Q: The target is an ASCH domain-containing protein from Methylopila: MATAADLAPGQAWSYRGAQLPSSRVVIGRIDITGATTVASVSIVDAPLPDPETGALAPRLVEHAPIAIDALLASLLRREGDAPIPEGFEGGYRVWRNAFDAGQGGFFTLGVEEIVRMFQTALAPQRAAH

The starting minibinder is: SSERIEKIAKLFFEVAKEYLKKAKEEGDDDFARLSIKVAILLGIEFVSHLAKINEDLSDDELRKAIEDFLDNVFSNDKVLDLAKKSKIR

Modelled complex:
Amino acid sequence: MATAADLAPGQAWSYRGAQLPSSRVVIGRIDITGATTVASVSIVDAPLPDPETGALAPRLVEHAPIAIDALLASLLRREGDAPIPEGFEGGYRVWRNAFDAGQGGFFTLGVEEIVRMFQTALAPQRAAH
Amino acid sequence: SSERIEKIAKLFFEVAKEYLKKAKEEGDDDFARLSIKVAILLGIEFVSHLAKINEDLSDDELRKAIEDFLDNVFSNDKVLDLAKKSKIR
Repeated sequence: MATAADLAPGQAWSYRGAQLPSSRVVIGRIDITGATTVASVSIVDAPLPDPETGALAPRLVEHAPIAIDALLASLLRREGDAPIPEGFEGGYRVWRNAFDAGQGGFFTLGVEEIVRMFQTALAPQRAAH
Repeated sequence: SSERIEKIAKLFFEVAKEYLKKAKEEGDDDFARLSIKVAILLGIEFVSHLAKINEDLSDDELRKAIEDFLDNVFSNDKVLDLAKKSKIR
């Protein structure tokens, strides 16, 4: 069983209910924020829609902030290490600035559900025209 | 580029404030709080995506894309139902 002490930046993990078997969570940063701990992760090979057609393809969620307990409940197996994606730091900084200003928050969802929310929110409402 | 991400993020939060204000004026503070938290959490990835796919969007095009995203979140029962069941903070 994975515990919070087992998580470190650069680790790759499989997770419950991944739509693509190759999809992984990559741990980027762990922050203690008062009474809770937030893990900022990337999700590689997440099926996300093309902005014009809506067709799902493996994409990168560069940054998602997740309560560490919700993340731990999602993780299945350590799958070695992976480089932290190049765009992670930019996404992290935007999130952190908003969080520090009292805007935003973090997910208390499992990774599978977070990917589904991104799928819905990023889907085009209407094709071009 | 860091400057482009920051520009788009600033515009995103300005528009999101307008959406929050409208939702609060409609009288359901809990719905407004949930909707904006969901929109901000998903929107940070959306901002990163916009910054990567097109360097030439005008300010009007950026605002329109942000408004479309926020309309999608605020009007999408599936996204909001997931958020309610799953306790976003």

A: Every structure and binding effect described here is computed, not measured.

Q: What do the binder swaps F13Y and K52N do? Phe13 rests on target Val94 and Ala98, and Lys52 forms a salt bridge with target Glu62.

A: Predicted affinity falls. Tyr13 hydrogen-bonds to target Gln103, but neutral Asn52 hardly reaches Glu62. The lost charge pair and packing may outweigh the new bond.

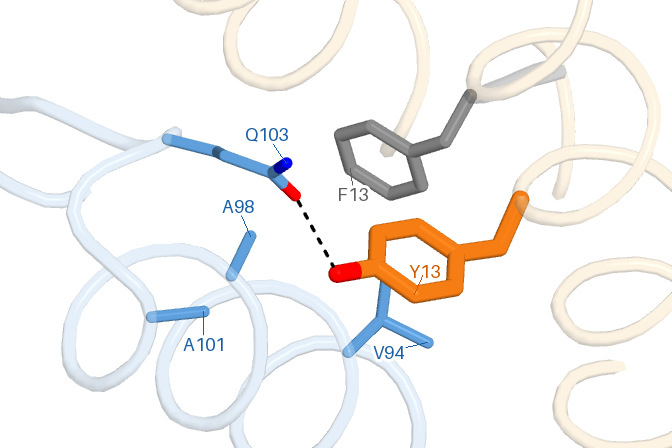
F13Y is shown near target Val94, Ala98 and Gln103, with the old side chain gray, the new one orange and the target blue. Throughout, dashed lines are the polar contacts of just the one model drawn; the description keeps to bonds found in a majority of the models.

Q: What about I40V with D60E? Ile40, in the binder's second helix, meets target Gln103 and Gly104, while Asp60 has no lasting contact.

A: The calculation disfavors this candidate. Val40 only grazes the target and Glu60 stays unengaged, so reduced packing may be responsible.

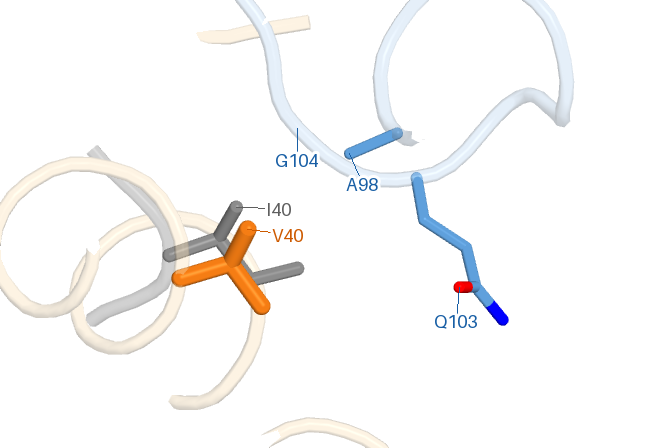
I40V is shown beside target Ala98, Gln103 and Gly104.

Q: And F13K with E45D? Phe13 covers target Val94 and Ala98. Glu45, on the second helix, lies against target Val61 and Phe118 and hydrogen-bonds to Glu62's backbone.

A: This is expected to be a weaker binder. Lys13 makes no stable contact. Asp45 adds a backbone hydrogen bond to target His63 but sits near Glu62, where like charges probably repel.

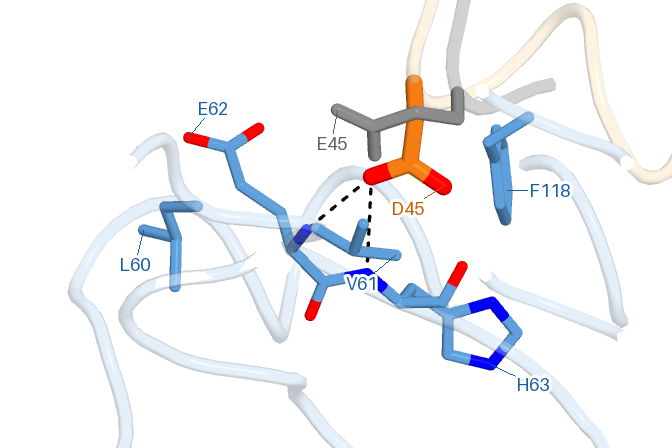
E45D is shown with target Val61, Glu62, His63 and Phe118.

Q: How do K52T and V73Y fare? Lys52 pairs with target Glu62, and third-helix Val73 brushes target Ala121.

A: By the model, this candidate is far less likely to bind. No reliable pose emerges. Threonine cannot form the salt bridge, and tyrosine may be too bulky.

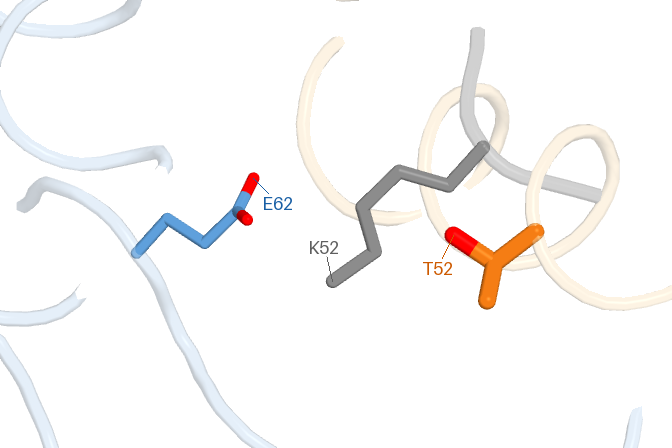
K52T is shown next to target Glu62.

Q: Next come L42R and N72L. Leu42 nestles among target Phe107, Met117, Phe118 and Ala121, and Asn72 hydrogen-bonds to the backbone of target Thr120 and Ala121.

A: Predicted affinity falls steeply, and placement is uncertain. Arginine would put a charge in a greasy patch, while leucine's side chain cannot hydrogen-bond.

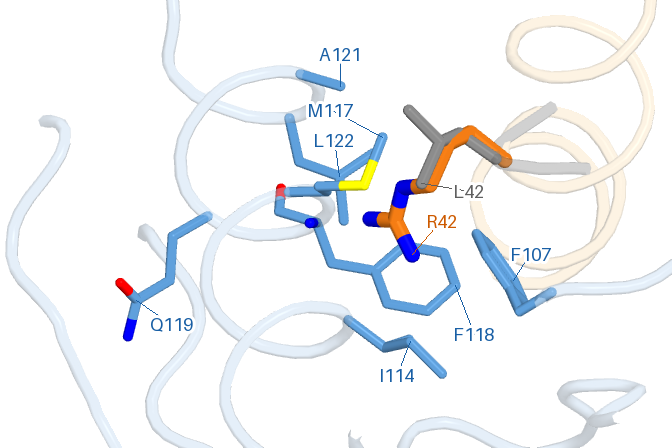
L42R is laid onto the earlier pose, near target Phe107, Met117 and Phe118.

Q: What follows from I40T and E45M? Ile40 touches target Gln103 and Gly104; Glu45 touches target Val61, Phe118 and the Glu62 backbone.

A: This candidate is expected to be a stronger binder and becomes the current lead. Thr40 makes only glancing contact, while Met45 settles against target Phe107, Ile114 and Phe118. Binder Phe46 and His49 also reach Phe118. A flexible nonpolar chain plausibly suits this patch better than an acid, though neither swap is tested alone.

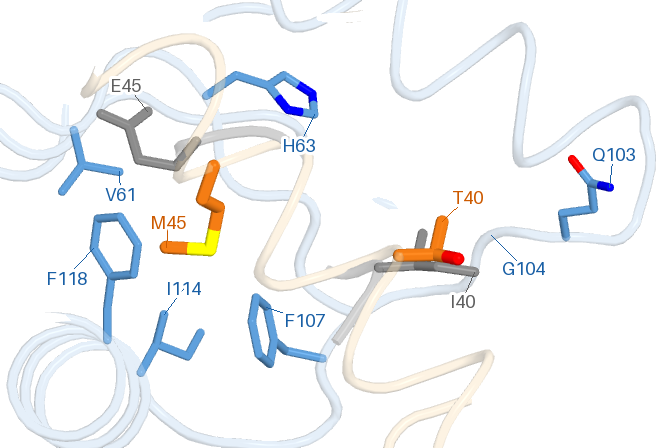
E45M and I40T are shown with target Gln103, Gly104, Phe107, Ile114 and Phe118.

Q: From that lead, what about I44T and M45Q? Ile44 sits on target Val94 and Trp95, and Met45 on target Phe107, Ile114 and Phe118.

A: The calculation strongly disfavors them. Thr44 keeps the same neighbors, but Gln45 leaves Phe107 and Ile114 and hydrogen-bonds to the backbone of target Leu60 and Glu62. Those bonds apparently cannot replace nonpolar burial.

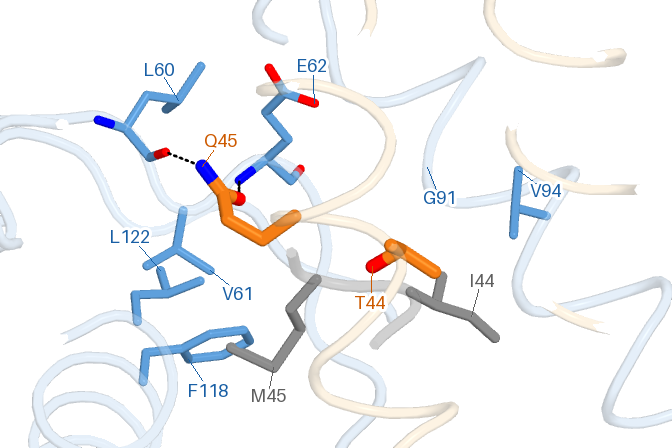
M45Q and I44T are shown with target Leu60, Glu62, Val94 and Phe118.

Q: And F46Y with I88G? Phe46 contacts target Phe118 and Leu122, and Ile88, in the binder's tail, contacts target Phe107.

A: Binding becomes much less likely, by the model, with no dependable pose. The added hydroxyl may suit oily surroundings poorly, and glycine removes a packing side chain.

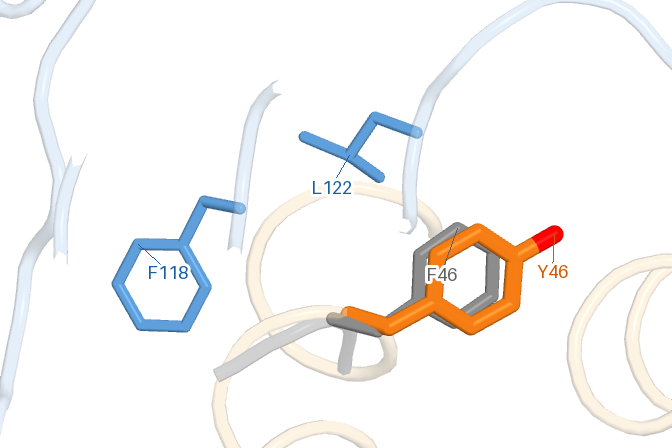
F46Y is shown beside target Phe118 and Leu122.

Q: What happens with L42Y and S48R? Leu42 lies against target Phe107, Met117 and Phe118, and neighboring Ser48 against target Glu62.

A: A much weaker binder is expected, and its position is unresolved. Arginine could in principle pair with Glu62, but either larger side chain may crowd the interface.

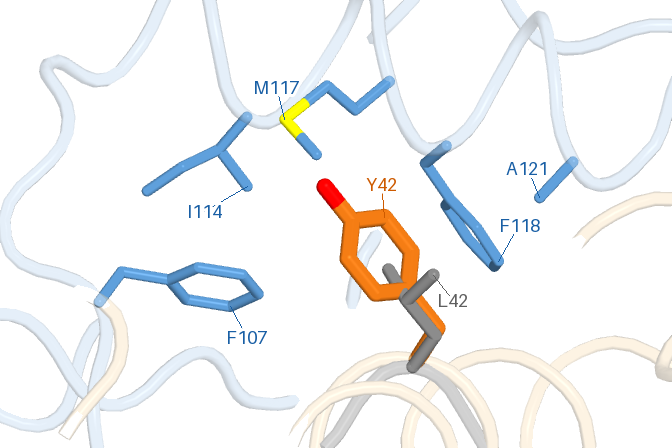
L42Y is shown among target Phe107, Met117 and Phe118.

Q: How about I5V and L42T? First-helix Ile5 covers target Gly87 and Gly90, and Leu42 occupies the same nonpolar patch.

A: Predicted affinity drops sharply. Val5 merely skims target Val94. Thr42 touches target Met117, Phe118 and Ala121 but loses Phe107, as does binder Met45. The smaller side chains probably underfill their sites.

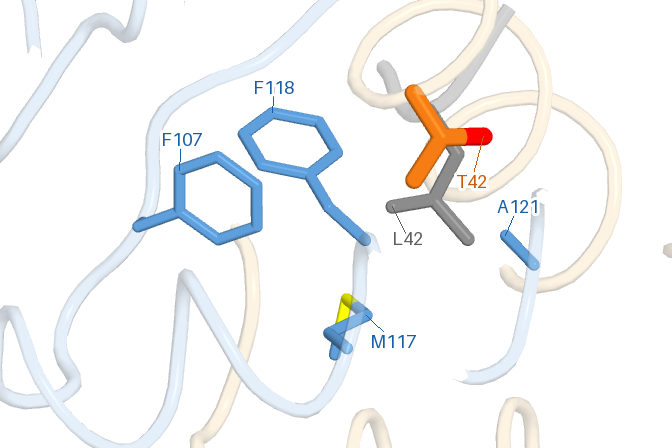
L42T is shown with target Phe107, Met117, Phe118 and Ala121.

Q: And L42M with N72E? Leu42 meets target Phe107, Met117 and Phe118, while Asn72 bonds to the backbone at target Thr120 and Ala121.

A: This pair is heavily disfavored by the calculation, with no trustworthy pose. Methionine lacks leucine's branched shape, and glutamate cannot donate hydrogen bonds to backbone carbonyls. Either could matter.

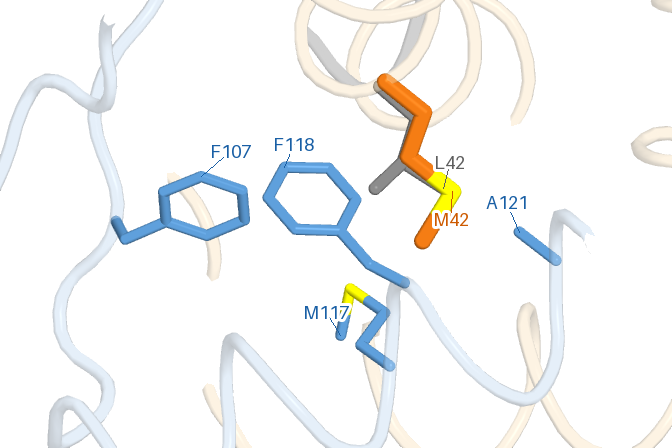
L42M is shown near target Phe107, Met117 and Phe118.

Q: What if L42Y comes with S48E? Leu42 is in its patch around target Phe118, and Ser48 adjoins target Glu62.

A: Again the model makes binding far less likely and finds no convincing placement. With either charge at 48 the result is similar, casting suspicion on Tyr42, though bulk at 48 could also hurt.

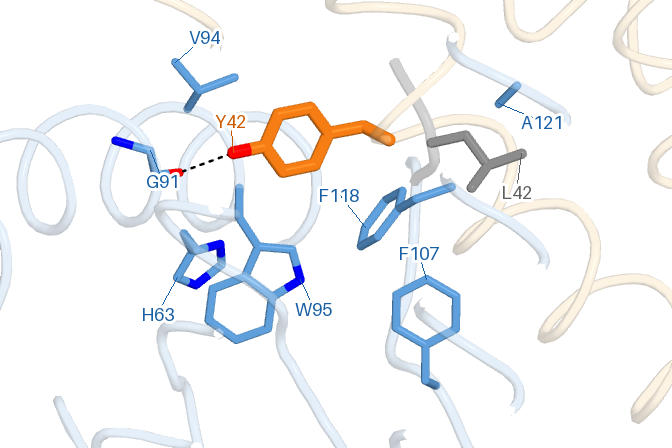
L42Y is shown with target Phe107, Phe118 and Ala121.

Q: What about T40V and D68G? Thr40 grazes target Ala98, Gln103 and Gly104, and third-helix Asp68 grazes target Gln125.

A: Predicted affinity rises, making this the current lead. Val40 rests on Gly104, while Gly68 has no persistent contact. Valine may suit this spot better than polar threonine. Its earlier loss was against isoleucine, with different companions, and the share owed to D68G is unknown.

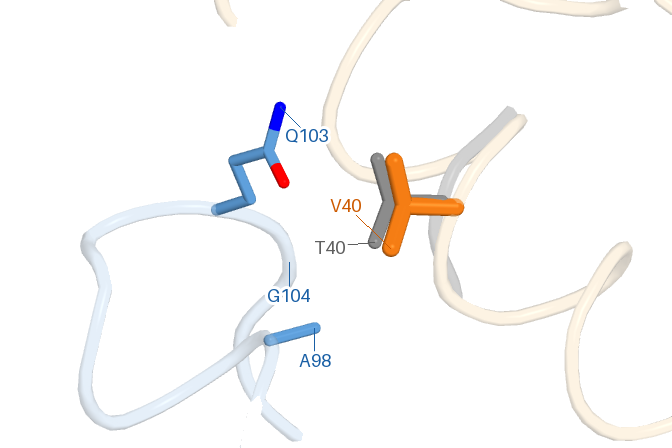
T40V is shown beside target Ala98, Gln103 and Gly104.

Q: On that lead, what do E6D and K87D do? Glu6 forms a salt bridge with target Arg93, and Lys87's backbone hydrogen-bonds to target Thr108.

A: The candidate is expected to bind more weakly. Both interactions survive, but binder Ile5 loses target Gly87, and Ile88 loses target Phe107. Loosening at both ends may contribute.

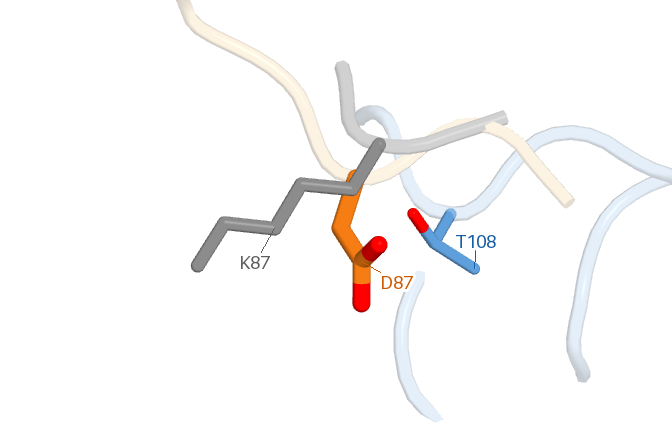
K87D is shown next to target Thr108.

Q: And S48A with K87D? Ser48 touches target Glu62, and Lys87 bonds to target Thr108.

A: The calculation disfavors this by a wide margin. Both contacts persist, yet binder Met45 loses target Phe107 and Ile114, and His49 loses target Phe118. Serine may help seat the helix, though the contacts do not show how.

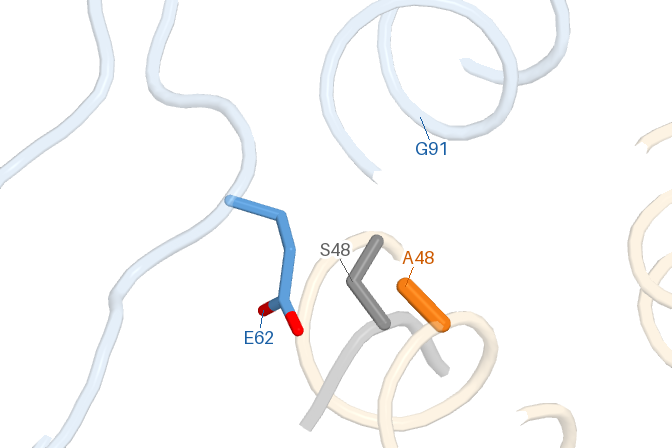
S48A is shown near target Glu62 and Gly91.

Q: How do I5D and R89Y fare? Ile5 covers target Gly87 and Gly90. Arg89 lies along target Phe106 and Thr108, bonding backbone to backbone with Phe106.

A: Predicted affinity falls a long way. Asp5 hydrogen-bonds to target Gly91 but approaches negative Glu62, and the Glu6 salt bridge disappears. Tyr89 keeps the packing without the backbone bond. Repulsion and lost anchoring probably combine.

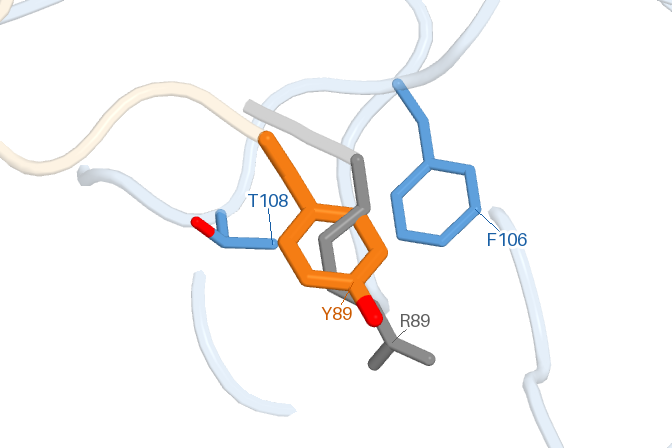
R89Y is shown with target Phe106 and Thr108.

Q: What about E6D with S48D? Glu6 pairs with target Arg93, and Ser48 sits against target Glu62.

A: This is expected to be a far weaker binder. Asp6 keeps the bridge, but Asp48 places negative charge beside Glu62, a likely source of repulsion. Binder Leu42 also loses target Phe107.

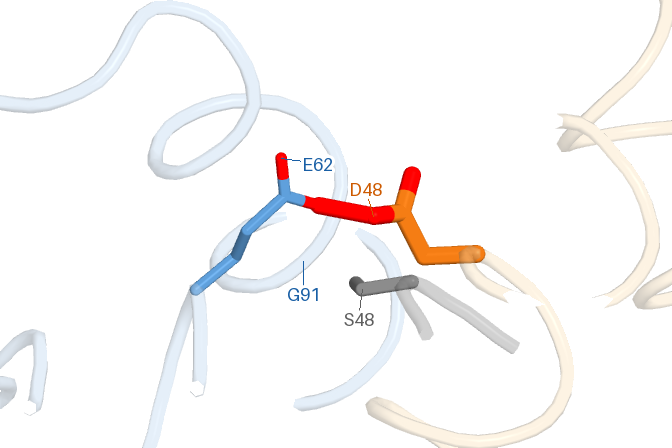
S48D is shown near target Glu62 and Gly91.

Q: Which design comes out best overall?

A: The current lead, carrying I40V, E45M and D68G, is strongly favored over the start by the calculation: SSERIEKIAKLFFEVAKEYLKKAKEEGDDDFARLSIKVAVLLGIMFVSHLAKINEDLSDDELRKAIEGFLDNVFSNDKVLDLAKKSKIR

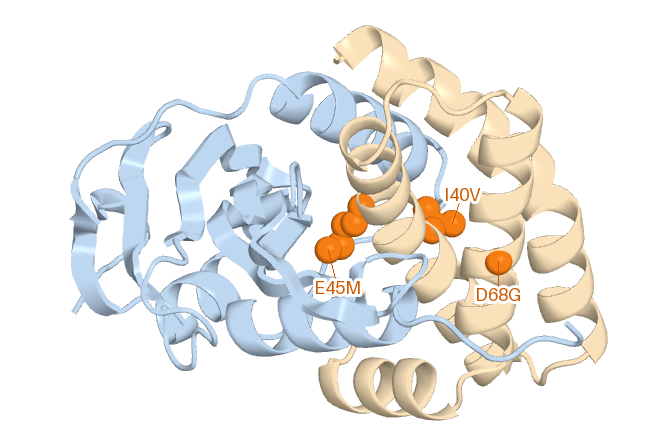
The final complex shows the target in pale blue, the binder in pale orange and the changed side chains as orange spheres.

Q: What does this target want from a binder?

A: The predictions favor a nonpolar second-helix face: Leu41, Leu42, Met45 and Phe46 over target Phe107, Ile114, Met117, Phe118 and Leu122, with Ile44 on target Val94 and Trp95, and Val40 on Gly104. Binder Ile5 and Ile88 extend the packing.

Around it, they favor Lys52 opposite target Glu62, Glu6 opposite target Arg93, small neutral Ser48, and hydrogen bonds from Asn72 and the binder's tail to the target.

They disfavor acids near Glu62, polar residues at 45, and every tested replacement for Leu42 or Ser48. Because the swaps come in pairs, each single-position preference remains an inference.